# Side-chain swaps in a minibinder against a nuclear transport factor 2 family protein

Target, a nuclear transport factor 2 family protein from Streptomyces acidiscabies: MPDEAACKRMVVDYAERINAGDIEGVLDLFTDDVVFADPVGRPPMVGKGDLRRHLELAVECGTHEVPGPPVSSMDERFVAVYSTITVQRPKPMTFRVIGIVELDENGLGVKVDAYWGVTDVTIEEFATVTGPEGVRA

Starting binder, 76 residues: MLSKEEEKKIIEKIKKYLKKELGDNSEFDEILDKFGGRYAFFLFLVVIIAIKNLDGEERIKKVLEVLKRYLDYEKR

Predicted starting complex, target first:
């Protein structure tokens, strides 16, 4: 099994590689049969083919991920991270996401559960129209 | 990531959602019929957020703006 530092490094590497547009580098962090739910509650992506298509769209839309400090499970099989994720195109959006990654004995991601709902997404233009004044960022 | 079938399903979901929340509007259907569907999930998300955060005629105005913006971007 990977150690705690390696588990935490994996999710930092994910963000760095996405931010660099390094799709193949992101895919190298996962097993061939990875199950990636984003968000949890919709049908997951299964396998690197599905994930590649997702990543291509994410990079095209200008995705930028800022991970907070990762936390690991005591058995070093899971890493949880709260990330702020923005996309720029076609319309800027900001996502508050809790991601949970399950790792195999080689340190590769076998499952990702990304938790976010509609109210965890901010579109600044809309927030200034309907919510409390000055707080709707 | 999405198959062409899944993209078409999402476009149909957008049509149904708009009809339910805002009523029939031929301009929505005209624009949505032009989509290839590549950005369909993002479009659906933005439409939901617009409807949940806006009221009245502002909802219709913003939805039309969003649809046109995504269509223009997809055509690029």
């Amino acid at each position: 099994m990977p150690d705690e530092a390696a588990c935490k490094r994996m999710v930092v590497d994910y963000a760095e590689r996405i931010n660099a547009g390094d799709i193949e580098g992101v895919l190298d962090l996962f097993t061939d049969d990875v199950v990636f739910a984003d968000p949890v509650g919709r049908p997951p992506m299964v396998g690197k083919g599905d994930l590649r298509r997702h990543l291509e769209l994410a990079v095209e839309c200008g995705t930028h991920e800022v991970p907070g400090p990762p936390v690991s499970s005591m058995d070093e099989r899971f890493v949880a991270v709260y990330s702020t994720i923005t996309v720029q195109r076609p319309k800027p959006m900001t996502f508050r996401v809790i991601g949970i990654v399950e790792l195999d004995e080689n340190g590769l991601g076998v499952k990702v559960d990304a938790y976010w709902g509609v109210t965890d997404v901010t579109i600044e233009e809309f927030a200034t129209v309907t919510g409390p004044e000055g707080v709707r960022a | 990531m999405l198959s062409k079938e899944e993209e078409k399903k999402i476009i149909e979901k957008i049509k149904k959602y708009l009809k339910k929340e805002l009523g029939d509007n031929s301009e929505f259907d005209e624009i949505l019929d032009k989509f290839g569907g590549r950005y369909a999930f993002f479009l659906f998300l933005v439409v939901i957020i617009a409807i949940k955060n806006l009221d009245g005629e502002e909802r219709i105005k913003k939805v039309l703006e969003v649809l046109k913006r995504y269509l223009d971007y997809e055509k690029r």

The target site included a helical stretch (R53 to C61), nonpolar residues (M93, F95, W116, V118, V121, I123, F126) and loops carrying R42 and R89 to K91. The binder met it mainly through helices 3 and 4 and its N-terminus. All structures and binding outcomes were computed, not measured. Each trial was compared with the baseline, the best design up to that point.

## Trial 1: Y70F

Binder Y70, in helix 4, rested on target P90. In terms of predicted binding, Y70F was superior to the starting design and became the baseline. F70 kept the contact, and binder N53 reached target F126. A ring without a hydroxyl may have better suited the nonpolar proline.

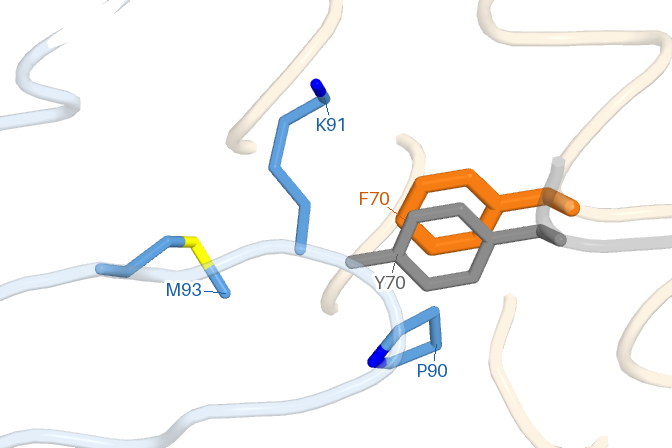
Y70F beside target P90, K91 and M93, with the old side chain gray, the new one orange and target residues blue. In every panel, a dashed line is a polar contact in that particular model; the discussion ignores those that don't recur across predictions.

## Trial 2: F41L+N53M

In helix 3, binder F41 touched target P39, R42 and W116, and N53 touched target F126. Predicted engagement by F41L+N53M waned sharply, and the pair was discarded. No reliable bound arrangement emerged, so neither swap could be singled out.

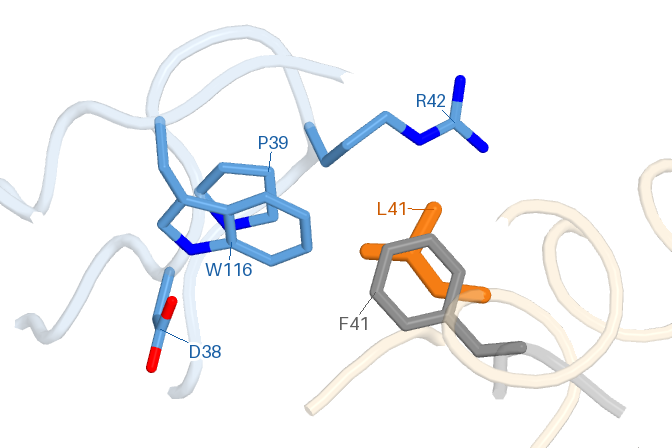
F41L with target D38, P39, R42 and W116.

## Trial 3: V46I+Y73W

Binder V46 (helix 3) contacted target K91, I123 and F126, while Y73 (helix 4) lay against target R89 and P90. Engineered into the baseline, V46I+Y73W greatly loosened modelled binding and was dropped. The binder could not be placed with confidence. Both swaps added bulk, so crowding was a possible cause.

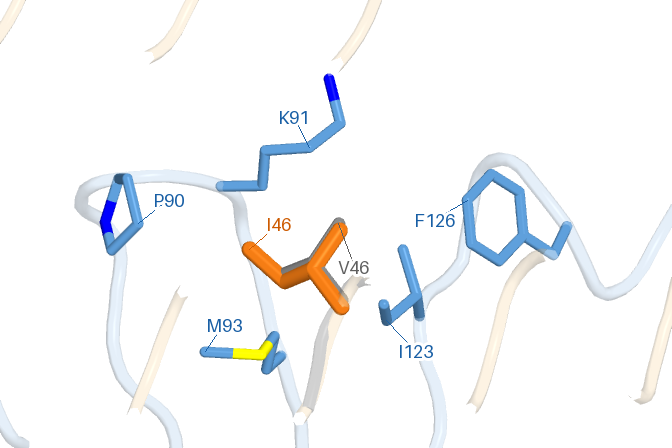
V46I among target P90, K91, M93, I123 and F126.

## Trial 4: R69E

Binder R69, in helix 4, sat near the likewise positive target K91. The R69E form was predicted to grip more tightly and became the baseline. E69 formed a salt bridge with K91, so the gain probably came from turning repulsion into attraction.

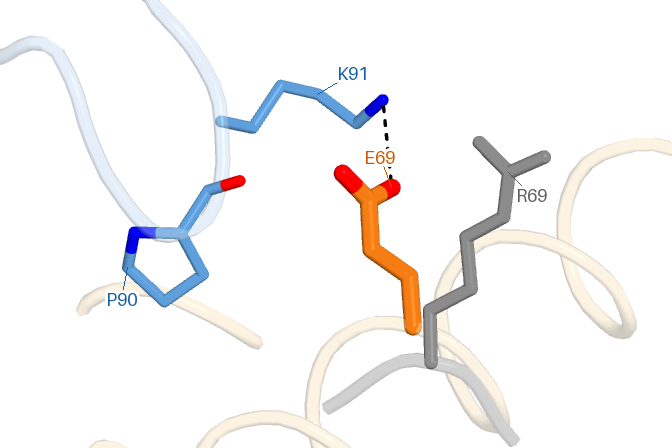
R69E beside target P90 and K91.

## Trial 5: F42P+Y73L

Binder F42 (helix 3) packed against target C61 and M93, and Y73 against target R89 and P90. Here F42P+Y73L lowered predicted binding and was not kept. P42 made no stable contact, and L73 retained only P90. Lost ring packing at either position, or proline's disruption of the helix, could have been responsible.

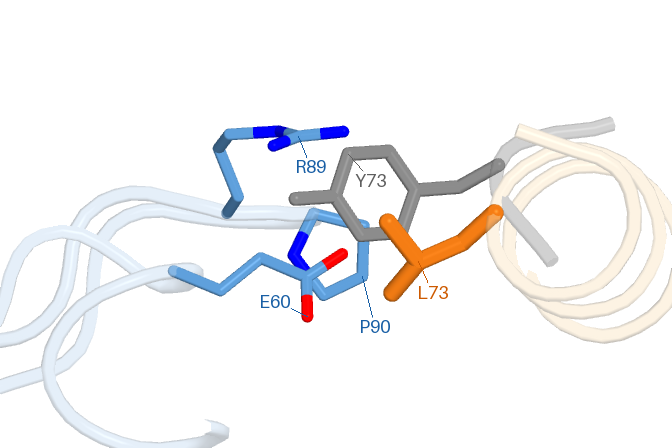
Y73L with target E60, R89 and P90.

## Trial 6: L2Y+Y39F

In the binder's loops, L2 grazed target R42, while Y39 touched target L57, C61 and P90 and hydrogen-bonded to E60. In terms of predicted binding, L2Y+Y39F surpassed the baseline and replaced it.

Y2 packed on target R42, which also gained a salt bridge from binder E6, although binder K13 brought a like charge nearby. F39 kept the nonpolar contacts, and binder Y73 took over hydrogen bonding to target E60. Better contact with R42 may have helped, but the swaps were not tested separately.

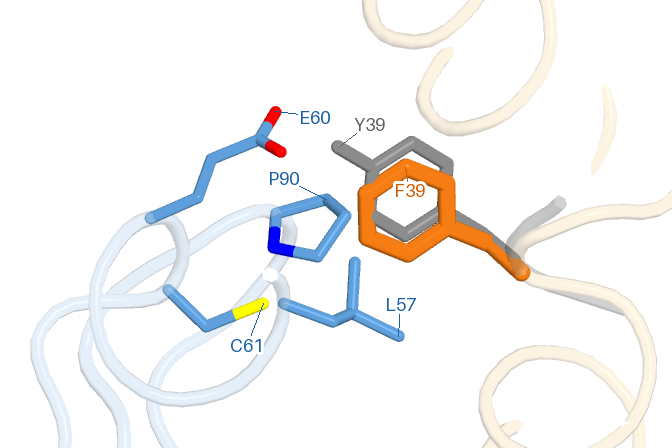
Y39F with target L57, E60, C61 and P90.

## Trial 7: F41S+V66I

Binder F41 contacted target P39, R42 and W116, while V66 (helix 4) only brushed target K91 and F126. Modelled engagement by F41S+V66I waned, and the baseline stood. S41 had no lasting contact, I66 remained marginal, and binder E6 lost its salt bridge. Serine was probably too small and polar to cover the target's proline and tryptophan.

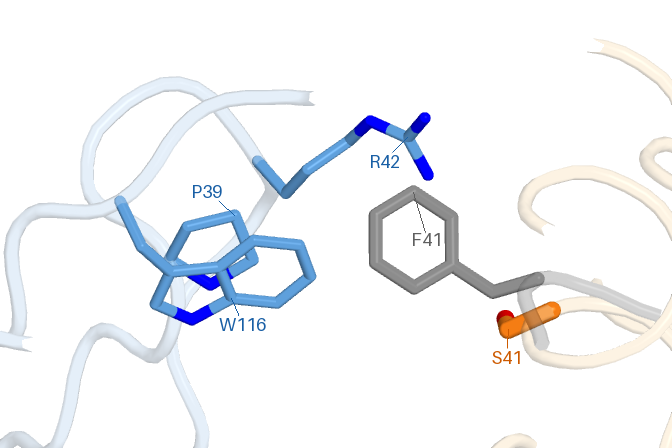
F41S facing target P39, R42 and W116.

## Trial 8: M1F+L54F

Binder M1 touched target H54, and L54, in the loop after helix 3, had no consistent partner. Engineered into the baseline, M1F+L54F tightened predicted binding and was carried forward. F1 packed on target R53 and H54, and F54 on target F126, V129 and T130. The rings presumably covered more surface at both edges of the site.

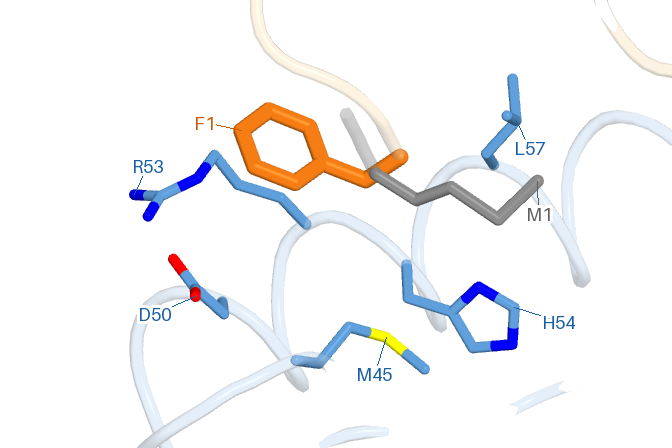
M1F with target M45, D50, R53, H54 and L57.

## Trial 9: I49Y+F54Y

Binder I49 (helix 3) contacted target V121, I123 and F126, and F54 contacted target F126, V129 and T130. The I49Y+F54Y form was predicted to grip far less tightly and was rejected. Y49 lost V121, and Y54 kept only F126. Added bulk and hydroxyls may have fitted this largely nonpolar surface poorly.

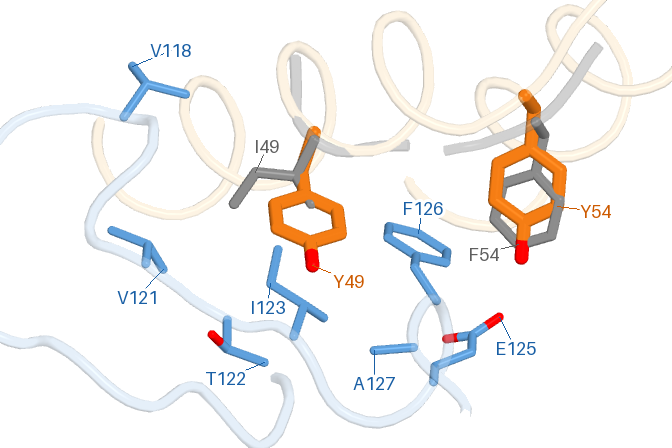
I49Y+F54Y near target V118, V121, I123 and F126.

## Trial 10: I49W

Binder I49, lying on target V121, I123 and F126, was next swapped alone. Here I49W lowered computed binding, leaving the baseline in place. W49 touched target K91, I123 and E125, while binder V46, A50 and F54 all lost target F126. The large ring likely disturbed the packing around that residue.

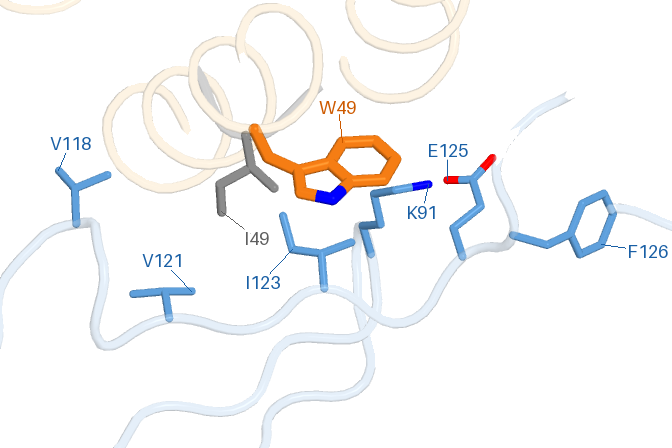
I49W with target K91, V121, I123, E125 and F126.

## Trial 11: F70W

Binder F70 rested on target P90. In terms of predicted binding, F70W was inferior to the baseline and was set aside. W70 added target K91 and binder L45 gained contacts, while binder F42 lost target M93. The contacts did not clearly explain the result.

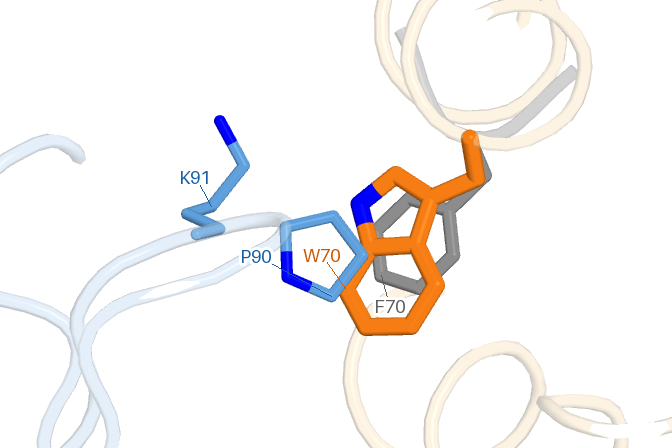
F70W beside target P90 and K91.

## Trial 12: F42I+L45D+F54W

Binder F42 touched target C61 and M93, L45 (helix 3) touched target W116, and F54 touched target F126, V129 and T130. Predicted engagement by F42I+L45D+F54W fell steeply, and none of the swaps was kept.

The binder shifted. I42 moved to target F95 and W116, D45 formed a salt bridge with target R42, and W54 retained only target F126. Binder F41 lost target P39 and W116. A charge at position 45 may have been incompatible with its nonpolar surroundings, though the other swaps could also have contributed.

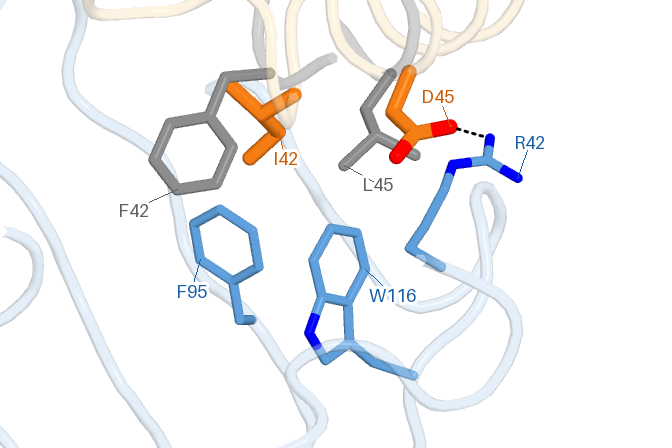
F42I+L45D with target R42, F95 and W116, the old binder laid onto the new pose.

## Trial 13: R38K+F41L+L45T

Binder loop residue R38 formed a salt bridge with target E60, F41 contacted target P39, R42 and W116, and L45 touched target W116. Engineered into the baseline, R38K+F41L+L45T tightened modelled binding, and all three were retained.

K38 preserved the bridge, L41 kept P39 and W116, and T45 packed on target M93, V118 and V121. Binder F1 gained a backbone hydrogen bond with target H54, and Y2 bonded to the backbone of target D38. Smaller side chains may have let helix 3 seat better. F41L, also present in trial 2, was evidently acceptable in this combination.

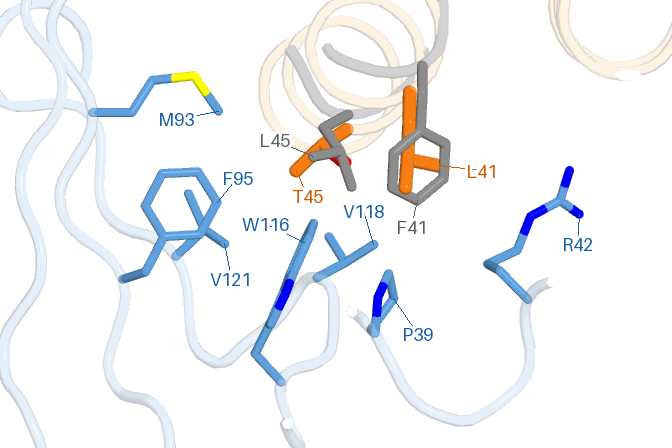
F41L+L45T with target P39, M93, W116, V118 and V121.

## Trial 14: F54W

In this baseline, binder F54 touched target F126. The F54W form was predicted to grip less tightly and was dropped. W54 added target V129, but binder T45 lost target V118 and binder K62 lost its salt bridge to target E125. The larger ring may have displaced neighboring contacts.

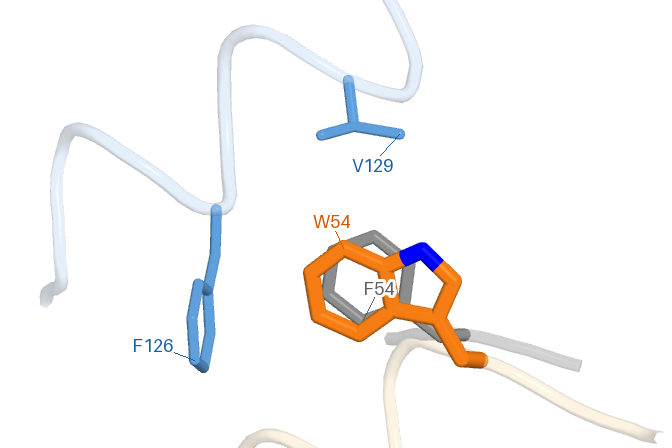
F54W beside target F126 and V129.

## Trial 15: Y2L+E69D+Y73E

Binder Y2 engaged target D38 and R42, E69 packed and paired with target K91, and Y73 bonded to target E60 while lying on R89 and P90. Here Y2L+E69D+Y73E lowered predicted binding substantially, and the baseline stood.

L2 had no stable partner. D69 kept the salt bridge but lost the packing and sat near the negative target E125. E73 gained a salt bridge and a backbone hydrogen bond with target R89 but lost E60. These gains apparently could not offset the lost tyrosine contacts and less favorable surroundings at position 69.

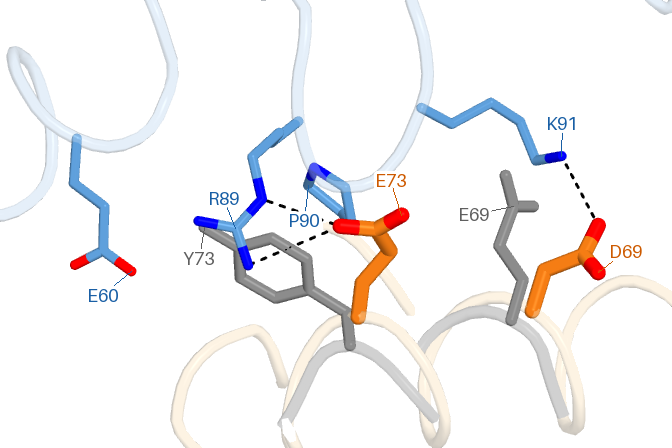
E69D+Y73E with target E60, R89, P90 and K91.

## Trial 16: F1M

Binder F1 packed against target M45, R53, H54 and L57 and made a backbone hydrogen bond with H54. In terms of predicted binding, F1M was inferior to the baseline and was not adopted. M1 only skimmed target M45, D50 and R53, and binder Y2 lost target R42. The rigid ring probably anchored the N-terminus better than flexible methionine.

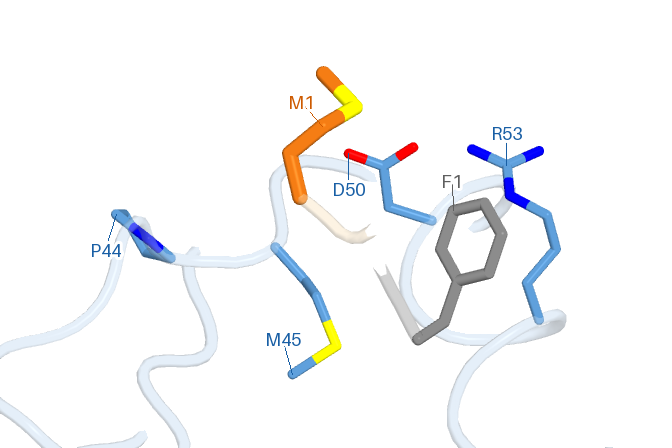
F1M near target P44, M45, D50 and R53, the old binder laid onto the new pose.

## Trial 17: K38L+F39Y

Binder K38 paired with target E60, and F39 contacted target L57, C61 and P90. Computed engagement by K38L+F39Y waned markedly, and the pair was discarded. L38 merely grazed L57. Y39 bonded to E60 but lost P90, while binder Y73 lost its own bond to E60. Removing the positive charge at 38 plausibly contributed, even though binder R76 formed a replacement salt bridge.

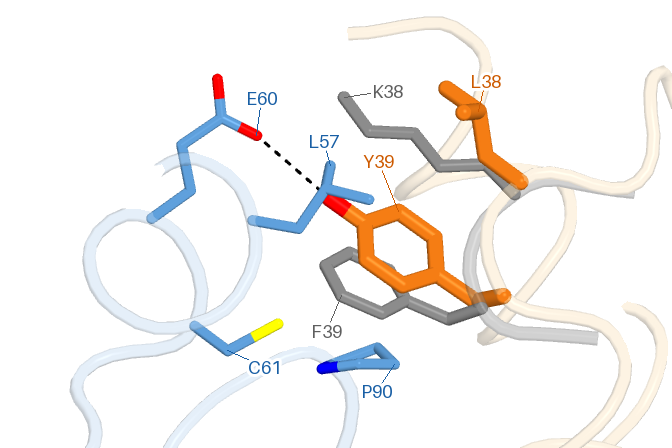
K38L+F39Y with target L57, E60, C61 and P90.

## Final design and target preferences

The best design came from trial 13 and carried M1F+L2Y+R38K+Y39F+F41L+L45T+L54F+R69E+Y70F. It was predicted to bind far better than the start, with a confidently modelled interface.

Final binder: FYSKEEEKKIIEKIKKYLKKELGDNSEFDEILDKFGGKFALFLFTVVIIAIKNFDGEERIKKVLEVLKEFLDYEKR

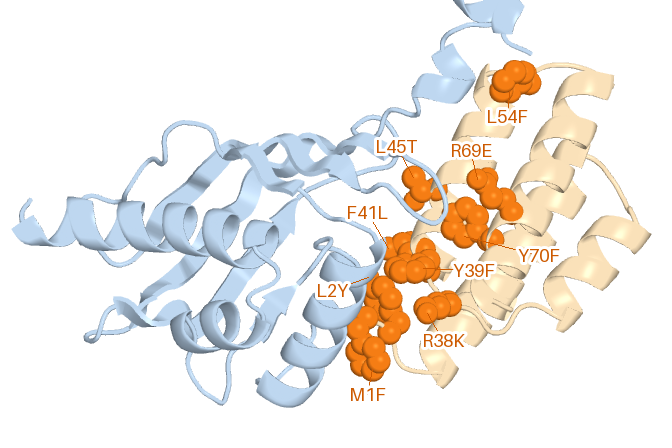
The final complex, with the target pale blue, the binder pale orange and side chains that differ from the start as orange spheres.

The predictions favored a largely nonpolar helix 3, with binder L41 on target P39 and W116, F42 on target V87, M93 and F95, and compact T45, V46 and I49 across the surface from target M93 to F126. Around this core they favored aromatic binder residues: F1 on the target helix near H54, Y2 on target R42, F54 on target F126, and F39, F70 and Y73 around target P90. Complementary charges completed the interface, with binder E69 facing target K91, K38 facing target E60, K62 facing target E125 and E6 facing target R42.

Single swaps supported F1, E69 and F70, and argued against tryptophan at binder positions 49, 54 and 70. Evidence from combined swaps was less specific, but disfavored serine at 41, proline at 42, aspartate at 45, tyrosine at 49 and 54, replacement of Y2 or Y73, and loss of the positive charge at 38.